# Designing a minibinder against D-xylose 1-dehydrogenase

Target, a bacterial D-xylose 1-dehydrogenase: MSGRFSGKIALITGAASGIGAAFARLAVAEGAEGLALLDRDSNRLSALAEVLERPTVLAGGDVGDVALWADFEARIGARFGRIELALANAGIGHPMMPIAELEPEMWSRVINVNLTGAFLTLRTALRLMNDDGAIVLVSSSMGVKPSPNTAGYGASKAALIHLAKIAALEAAPRGIRVNAIAPGGVETPLFRDADFFKGLIKQTGSERSAFDTLASRTPLGRYASAEETAGLIAFLMSDAAAQVTGANFVADAGMTL

Starting binder: DISEEDRKYMKEFVKSMKKMIKKGMNDEALDYFSDQAFDFGFDPDDFDDDLLEELSDLFSEIL

The binder has three helices. Helix 1 lies along the target's G93 to M96 loop, helix 2 reaches target S140, Y153 and R217, and the following loop and helix 3 meet the hydrophobic target residues L190, F196 and L214.

Every structure and outcome here comes from a computer model, and nothing is measured in a laboratory. Mutations are always in the binder, and each design is compared with the parent sequence, the best one so far.

1. What do D6->E, D31->N, Y32->L and D43->A do together? D6 forms salt bridges with target R40 and R109, D31 forms one with target R217, and D43 grazes target R44. Y32 hydrogen-bonds to the target's H94 backbone and packs against M96, M142, T150 and Y153. The modelled interface deteriorates, and the binder has no reliable placement. Losing the well-connected tyrosine may matter, but no mutation can be singled out.

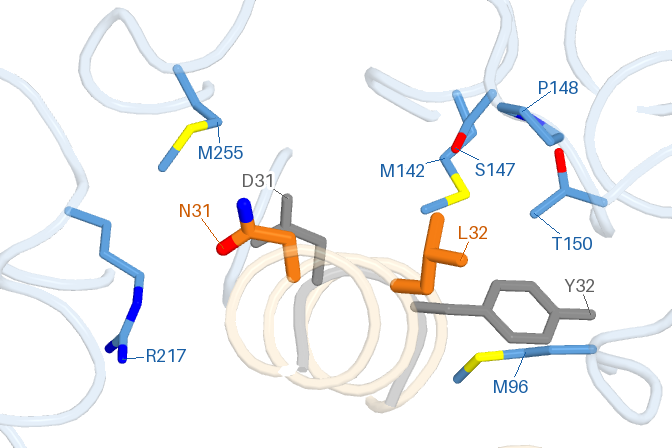
Y32->L and D31->N near target M96, M142, T150 and R217, with old side chains gray, new ones orange and target residues blue. Only one of the repeated predictions is pictured each time, with dashes for its possible hydrogen bonds; the text goes by what most predictions agree on, which may be fewer bonds.

2. How does the binder respond to Q36->V, F38->N, P44->G and S56->D? Q36 hydrogen-bonds to target G93 and Y153, while F38, P44 and S56 rest on target V186, L190 and F196, respectively. Computed binding goes up, and this becomes the parent sequence. V36 packs on target Y153, N38 hydrogen-bonds to the target's I19 backbone, and D56 bonds to the backbone of target D195 and F196. These new bonds plausibly help, though the credit is shared.

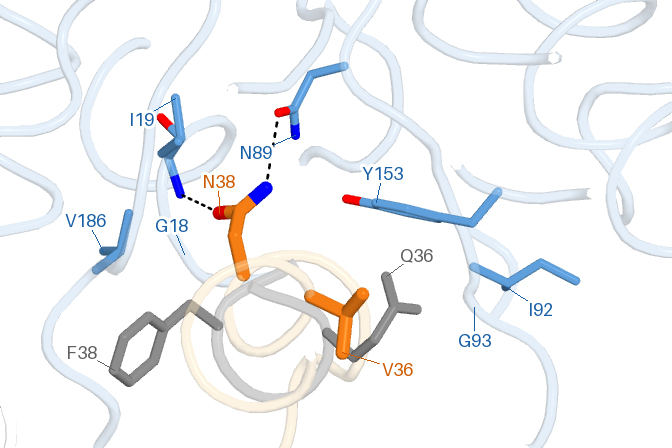
F38->N and Q36->V near target I19, N89, Y153 and V186.

3. What follows from D56->Q, in helix 3? D56 bonds to the backbone of target D195 and F196, but sits near the like charge of D195. The mutation is predicted to be deleterious. Q56 only brushes those residues, suggesting that the short aspartate's hydrogen bonds outweigh the repulsion.

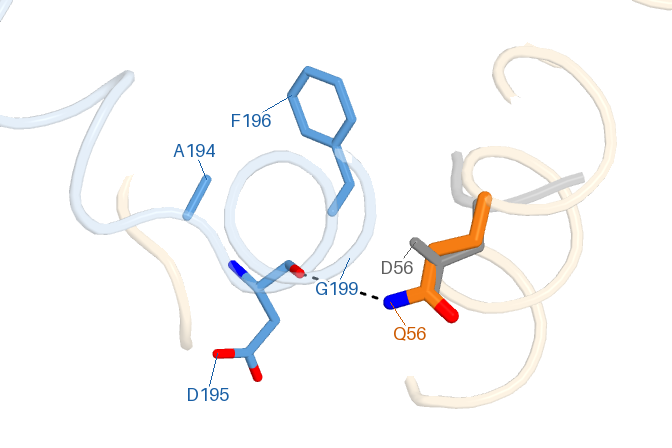
D56->Q beside target D195 and F196.

4. What is the effect of Y9->F with D45->E? Y9 hydrogen-bonds to the target's G93 backbone and packs on H94, P95 and R109, while D45 makes a backbone hydrogen bond to the like-charged target D193. The calculation favors the pair, and both are carried forward. F9 rests on target G93, E45 scarcely meets target D193, and binder F40 gains target L190. Eased repulsion may contribute, but the contacts give no clear explanation.

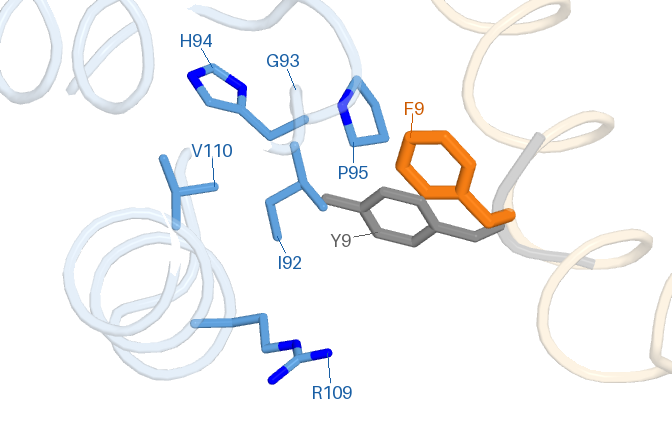
Y9->F beside target G93, H94, P95 and R109.

5. How do A37->P and D43->W fare? A37 packs on target T188, and D43 pairs with target R44 and touches P189. This design is expected to be a weaker binder. P37 meets target G91 and Y153 instead, and W43 finds no lasting partner. The lost salt bridge could be responsible, as could a proline straining helix 2.

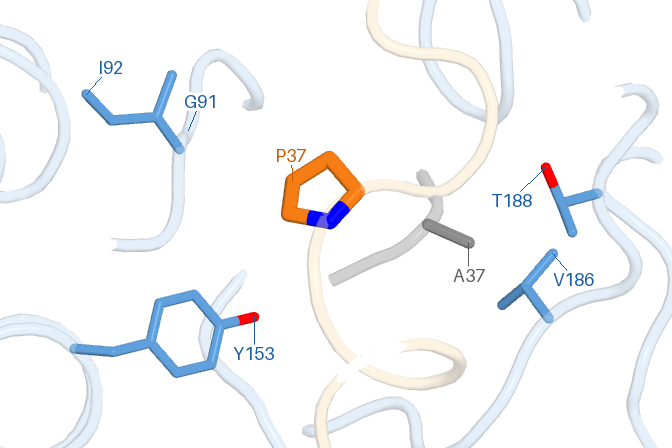
A37->P near target G91, Y153 and T188.

6. What happens with D39->V and F47->Y? D39 touches target G91 and hydrogen-bonds to Y153, and F47 lies on target L190. Computed binding goes down. V39 packs on target G91, I92 and Y153 but cannot make the hydrogen bond, and Y47 hardly reaches target L190. Either loss might account for the result.

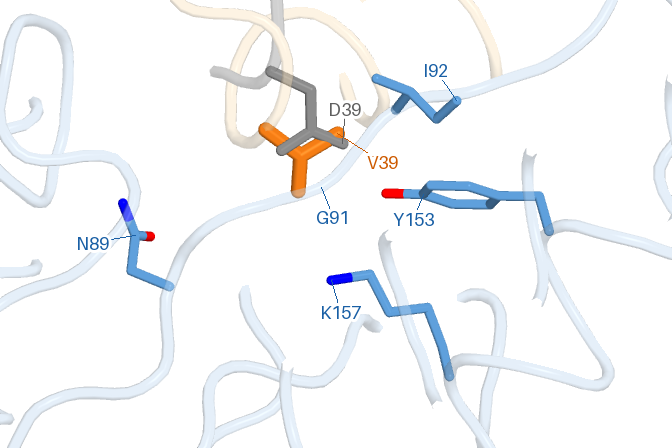
D39->V near target G91, I92 and Y153.

7. What does D35->Q change in helix 2? D35 hydrogen-bonds to target S140, S141 and Y153 and packs on M142. The calculation disfavors the swap. Q35 keeps both target serines and touches G184, but gives up Y153 and M142. A compact carboxylate probably suits this cluster of hydroxyls better than a longer, neutral amide.

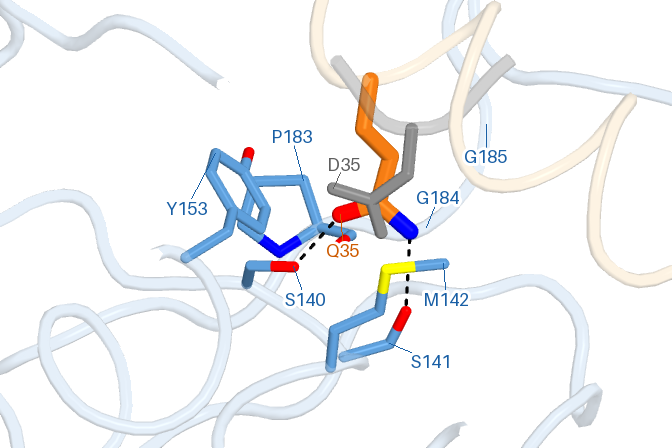
D35->Q among target S140, S141, Y153 and G184.

8. Where do E28->K, F42->L, L52->A and D56->Y lead? E28 grazes target M96 and S147, F42 packs on target L190, L52 rests on target D193, and D56 bonds to the target's D195 and F196 backbone. The modelled interface deteriorates sharply. K28 reaches target P148 and Y56 lies on target F196 and G199, but L42 and A52 pack less and the hydrogen bonds at 56 vanish. That last loss echoes design 3, though any of the mutations may contribute.

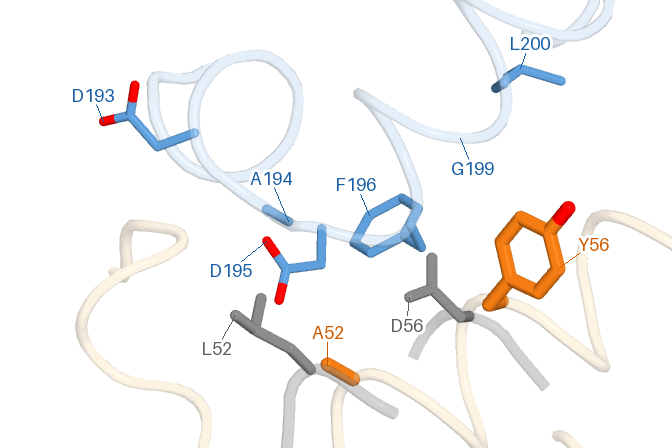
D56->Y and L52->A near target D193, D195, F196 and G199.

9. What about N38->L? N38 hydrogen-bonds to target N89 and the I19 backbone, and packs on I19 and V186. The mutation is predicted to be strongly deleterious. L38 preserves the packing without the hydrogen bonds, and binder S34 loses its hold on target V186 and Y223. Since leucine is similar in size, the polar amide appears to be what counts.

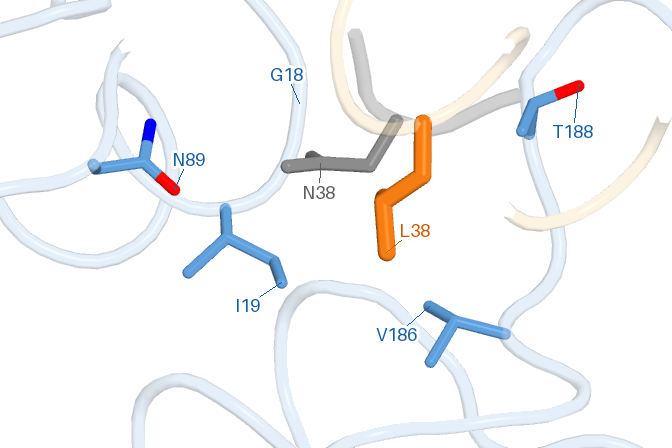
N38->L beside target I19, N89 and V186.

10. What comes of L30->Y with G44->A? L30 lightly touches target L214 and Y223, and G44 shares a backbone hydrogen bond with target P189. A weaker binder is expected. Y30 packs on target L214 and Y223, while A44 trades the backbone bond for contact with target D193. The binder loop may need glycine's flexibility, although that mutation is not tested alone.

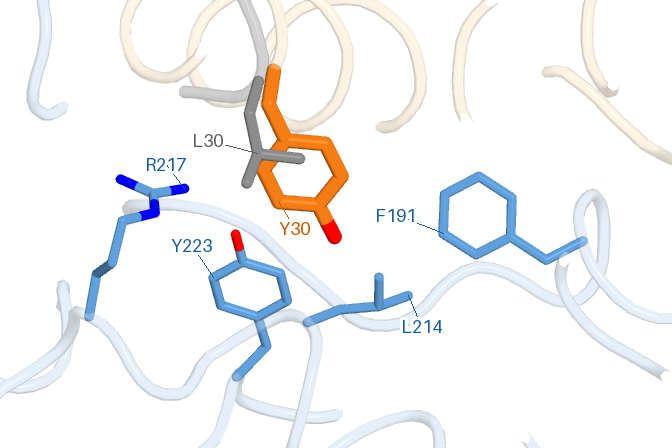
L30->Y near target L214, R217 and Y223.

11. How do S16->R, V36->I, D39->E and D43->E act together? S16 sits on target P95 and M96, V36 and D39 meet target Y153, and D43 pairs with target R44. Computed binding drops steeply. R16 and E39 gain salt bridges to target E101 and K157, respectively, and I36 adds target G93, but E43 loses target R44. Binder M17 and S34 also lose contacts, so the longer side chains may push the binder out of position.

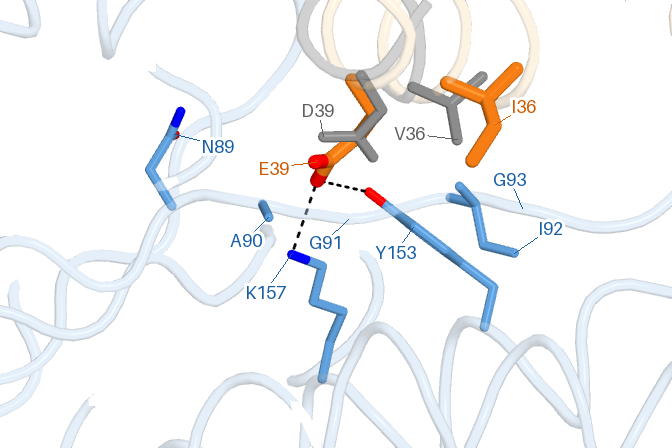
D39->E and V36->I near target G91, G93, Y153 and K157.

12. What does F59->M do in helix 3? F59 packs against target F191 and F196. The mutation is predicted to be neutral, and the parent sequence keeps F59. M59 touches the same residues, suggesting that this patch needs hydrophobic bulk but not necessarily a ring.

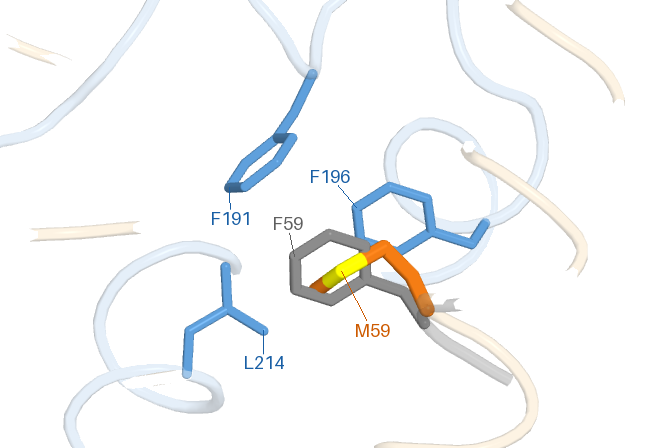
F59->M against target F191 and F196.

13. What results from E12->M, F13->L, F40->K and L63->F? E12 skims target P95, F13 packs on target H94, F40 on target L190, and L63 on target F196, L200 and L214. The design is disfavored by the calculation. M12 gains packing on target P95 and M106, but L13 loosens, F63 loses target L200, and K40 sits near the positive target R40. Repulsion and poorer packing are both possible causes.

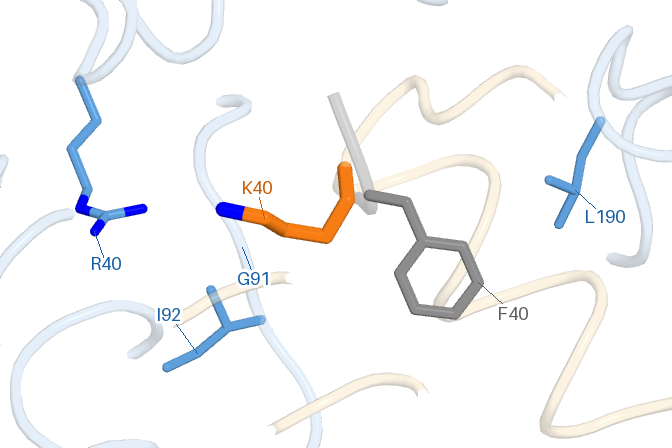
F40->K near target R40, I92 and L190.

14. How does S34->M affect helix 2? S34 hydrogen-bonds to target Y223, and its backbone bonds to that of target V186. The modelled interface improves, and M34 joins the parent sequence. It keeps the backbone bond and packs among target F191, F211 and Y223. Filling this aromatic pocket seems to be worth more than the serine's hydrogen bond.

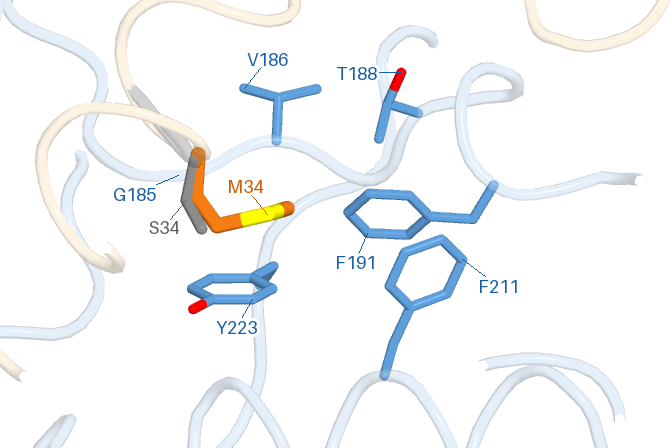
S34->M among target V186, F191, F211 and Y223.

15. What happens on combining E12->H and L30->P? E12 grazes target P95, and L30 brushes target L214, R217 and Y223. The expected result is a much weaker binder. H12 packs on target P95, P30 has no stable contact, and binder D27 loses its backbone bond to target R217. Proline may distort helix 2, though its effect is not isolated.

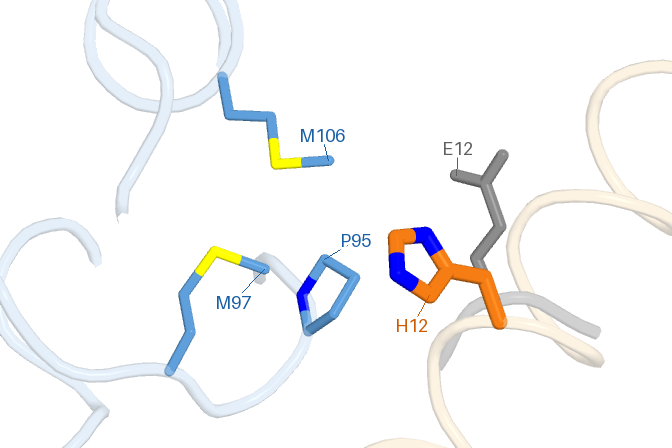
E12->H near target P95, M97 and M106.

16. And M34->E? M34 lies among target F191, F211 and Y223, with a backbone bond to V186. The calculation strongly disfavors it. E34 retains only target Y223, and binder D35 and N38 each lose a hydrogen bond. A charge is probably costly to bury in this aromatic pocket.

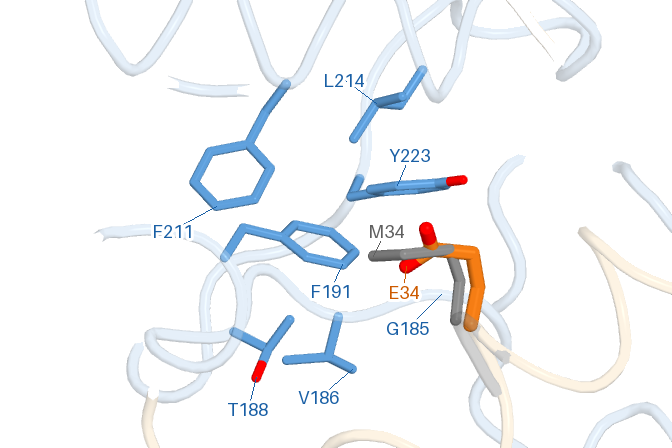
M34->E near target F191, F211 and Y223.

17. What is the outcome of Y32->S with G41->Y? Y32 bonds to the target's H94 backbone and packs on M96, M142, T150 and Y153, while G41 hardly meets target S17, D41 and R44. Computed binding falls. S32 keeps only target M96. Y41 gains target R40 and I92, but binder D6 loses its salt bridge to that arginine. As in design 1, removing the large ring at 32 is a plausible but unconfirmed cause.

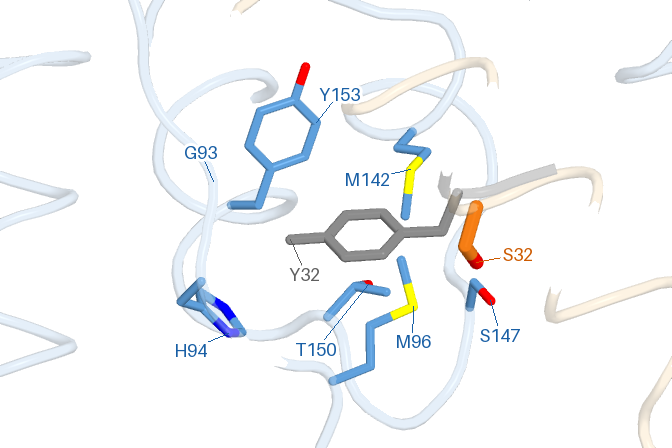
Y32->S near target H94, M96, M142, T150 and Y153.

18. How do M25->L, M34->R, D39->E and D46->F play out? M25 packs on target P148, M34 fills the target's aromatic pocket, D39 bonds to target Y153, and D46 grazes target R44. The modelled interface deteriorates markedly. E39 gains a salt bridge to target K157, but L25 slips off target P148 and F46 finds no partner. R34 bonds to target Y223, yet loses F191 and F211 and approaches the positive R217. This fits design 16, though the blame cannot be divided.

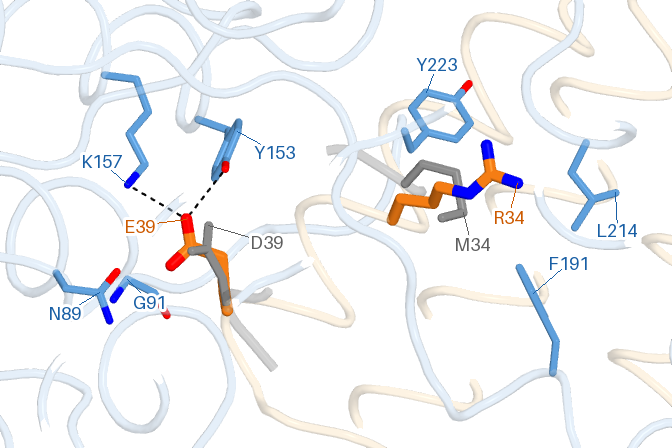
M34->R and D39->E near target Y153, K157, F191 and Y223.

The best design overall is design 14, which carries Y9->F, S34->M, Q36->V, F38->N, P44->G, D45->E and S56->D. It is predicted to be a much stronger binder than the start, with a confidently modelled interface.

Final binder: DISEEDRKFMKEFVKSMKKMIKKGMNDEALDYFMDVANDFGFDGEDFDDDLLEELDDLFSEIL

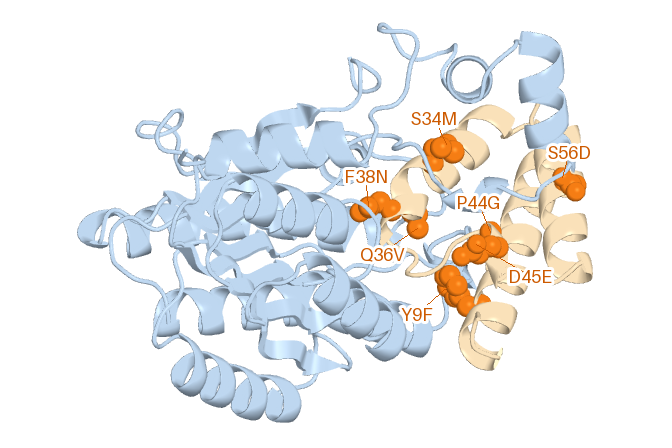
The final complex, with the target pale blue, the binder pale orange and side chains that differ from the start as orange spheres.

The predictions favor a binder anchored by helix 2, and single mutations give the clearest guidance. Binder position 34 wants a hydrophobic side chain such as methionine among target F191, F211 and Y223. Short polar side chains are preferred elsewhere: D35 for target S140, S141 and Y153, N38 for target I19 and N89, and D56 for the target's D195 and F196 backbone. Position 59 accepts phenylalanine or methionine.

Designs with several mutations suggest, less firmly, keeping the binder's Y32 ring, D39 against target Y153, D43 against target R44, G44 in the loop, and F40, F42 and F47 around target L190. The predictions argue against charge at 34, hydrophobic residues at 38 and longer side chains at 35 or 56, and they give reason for caution with proline in helix 2. New contacts do not ensure better computed binding when established ones are lost.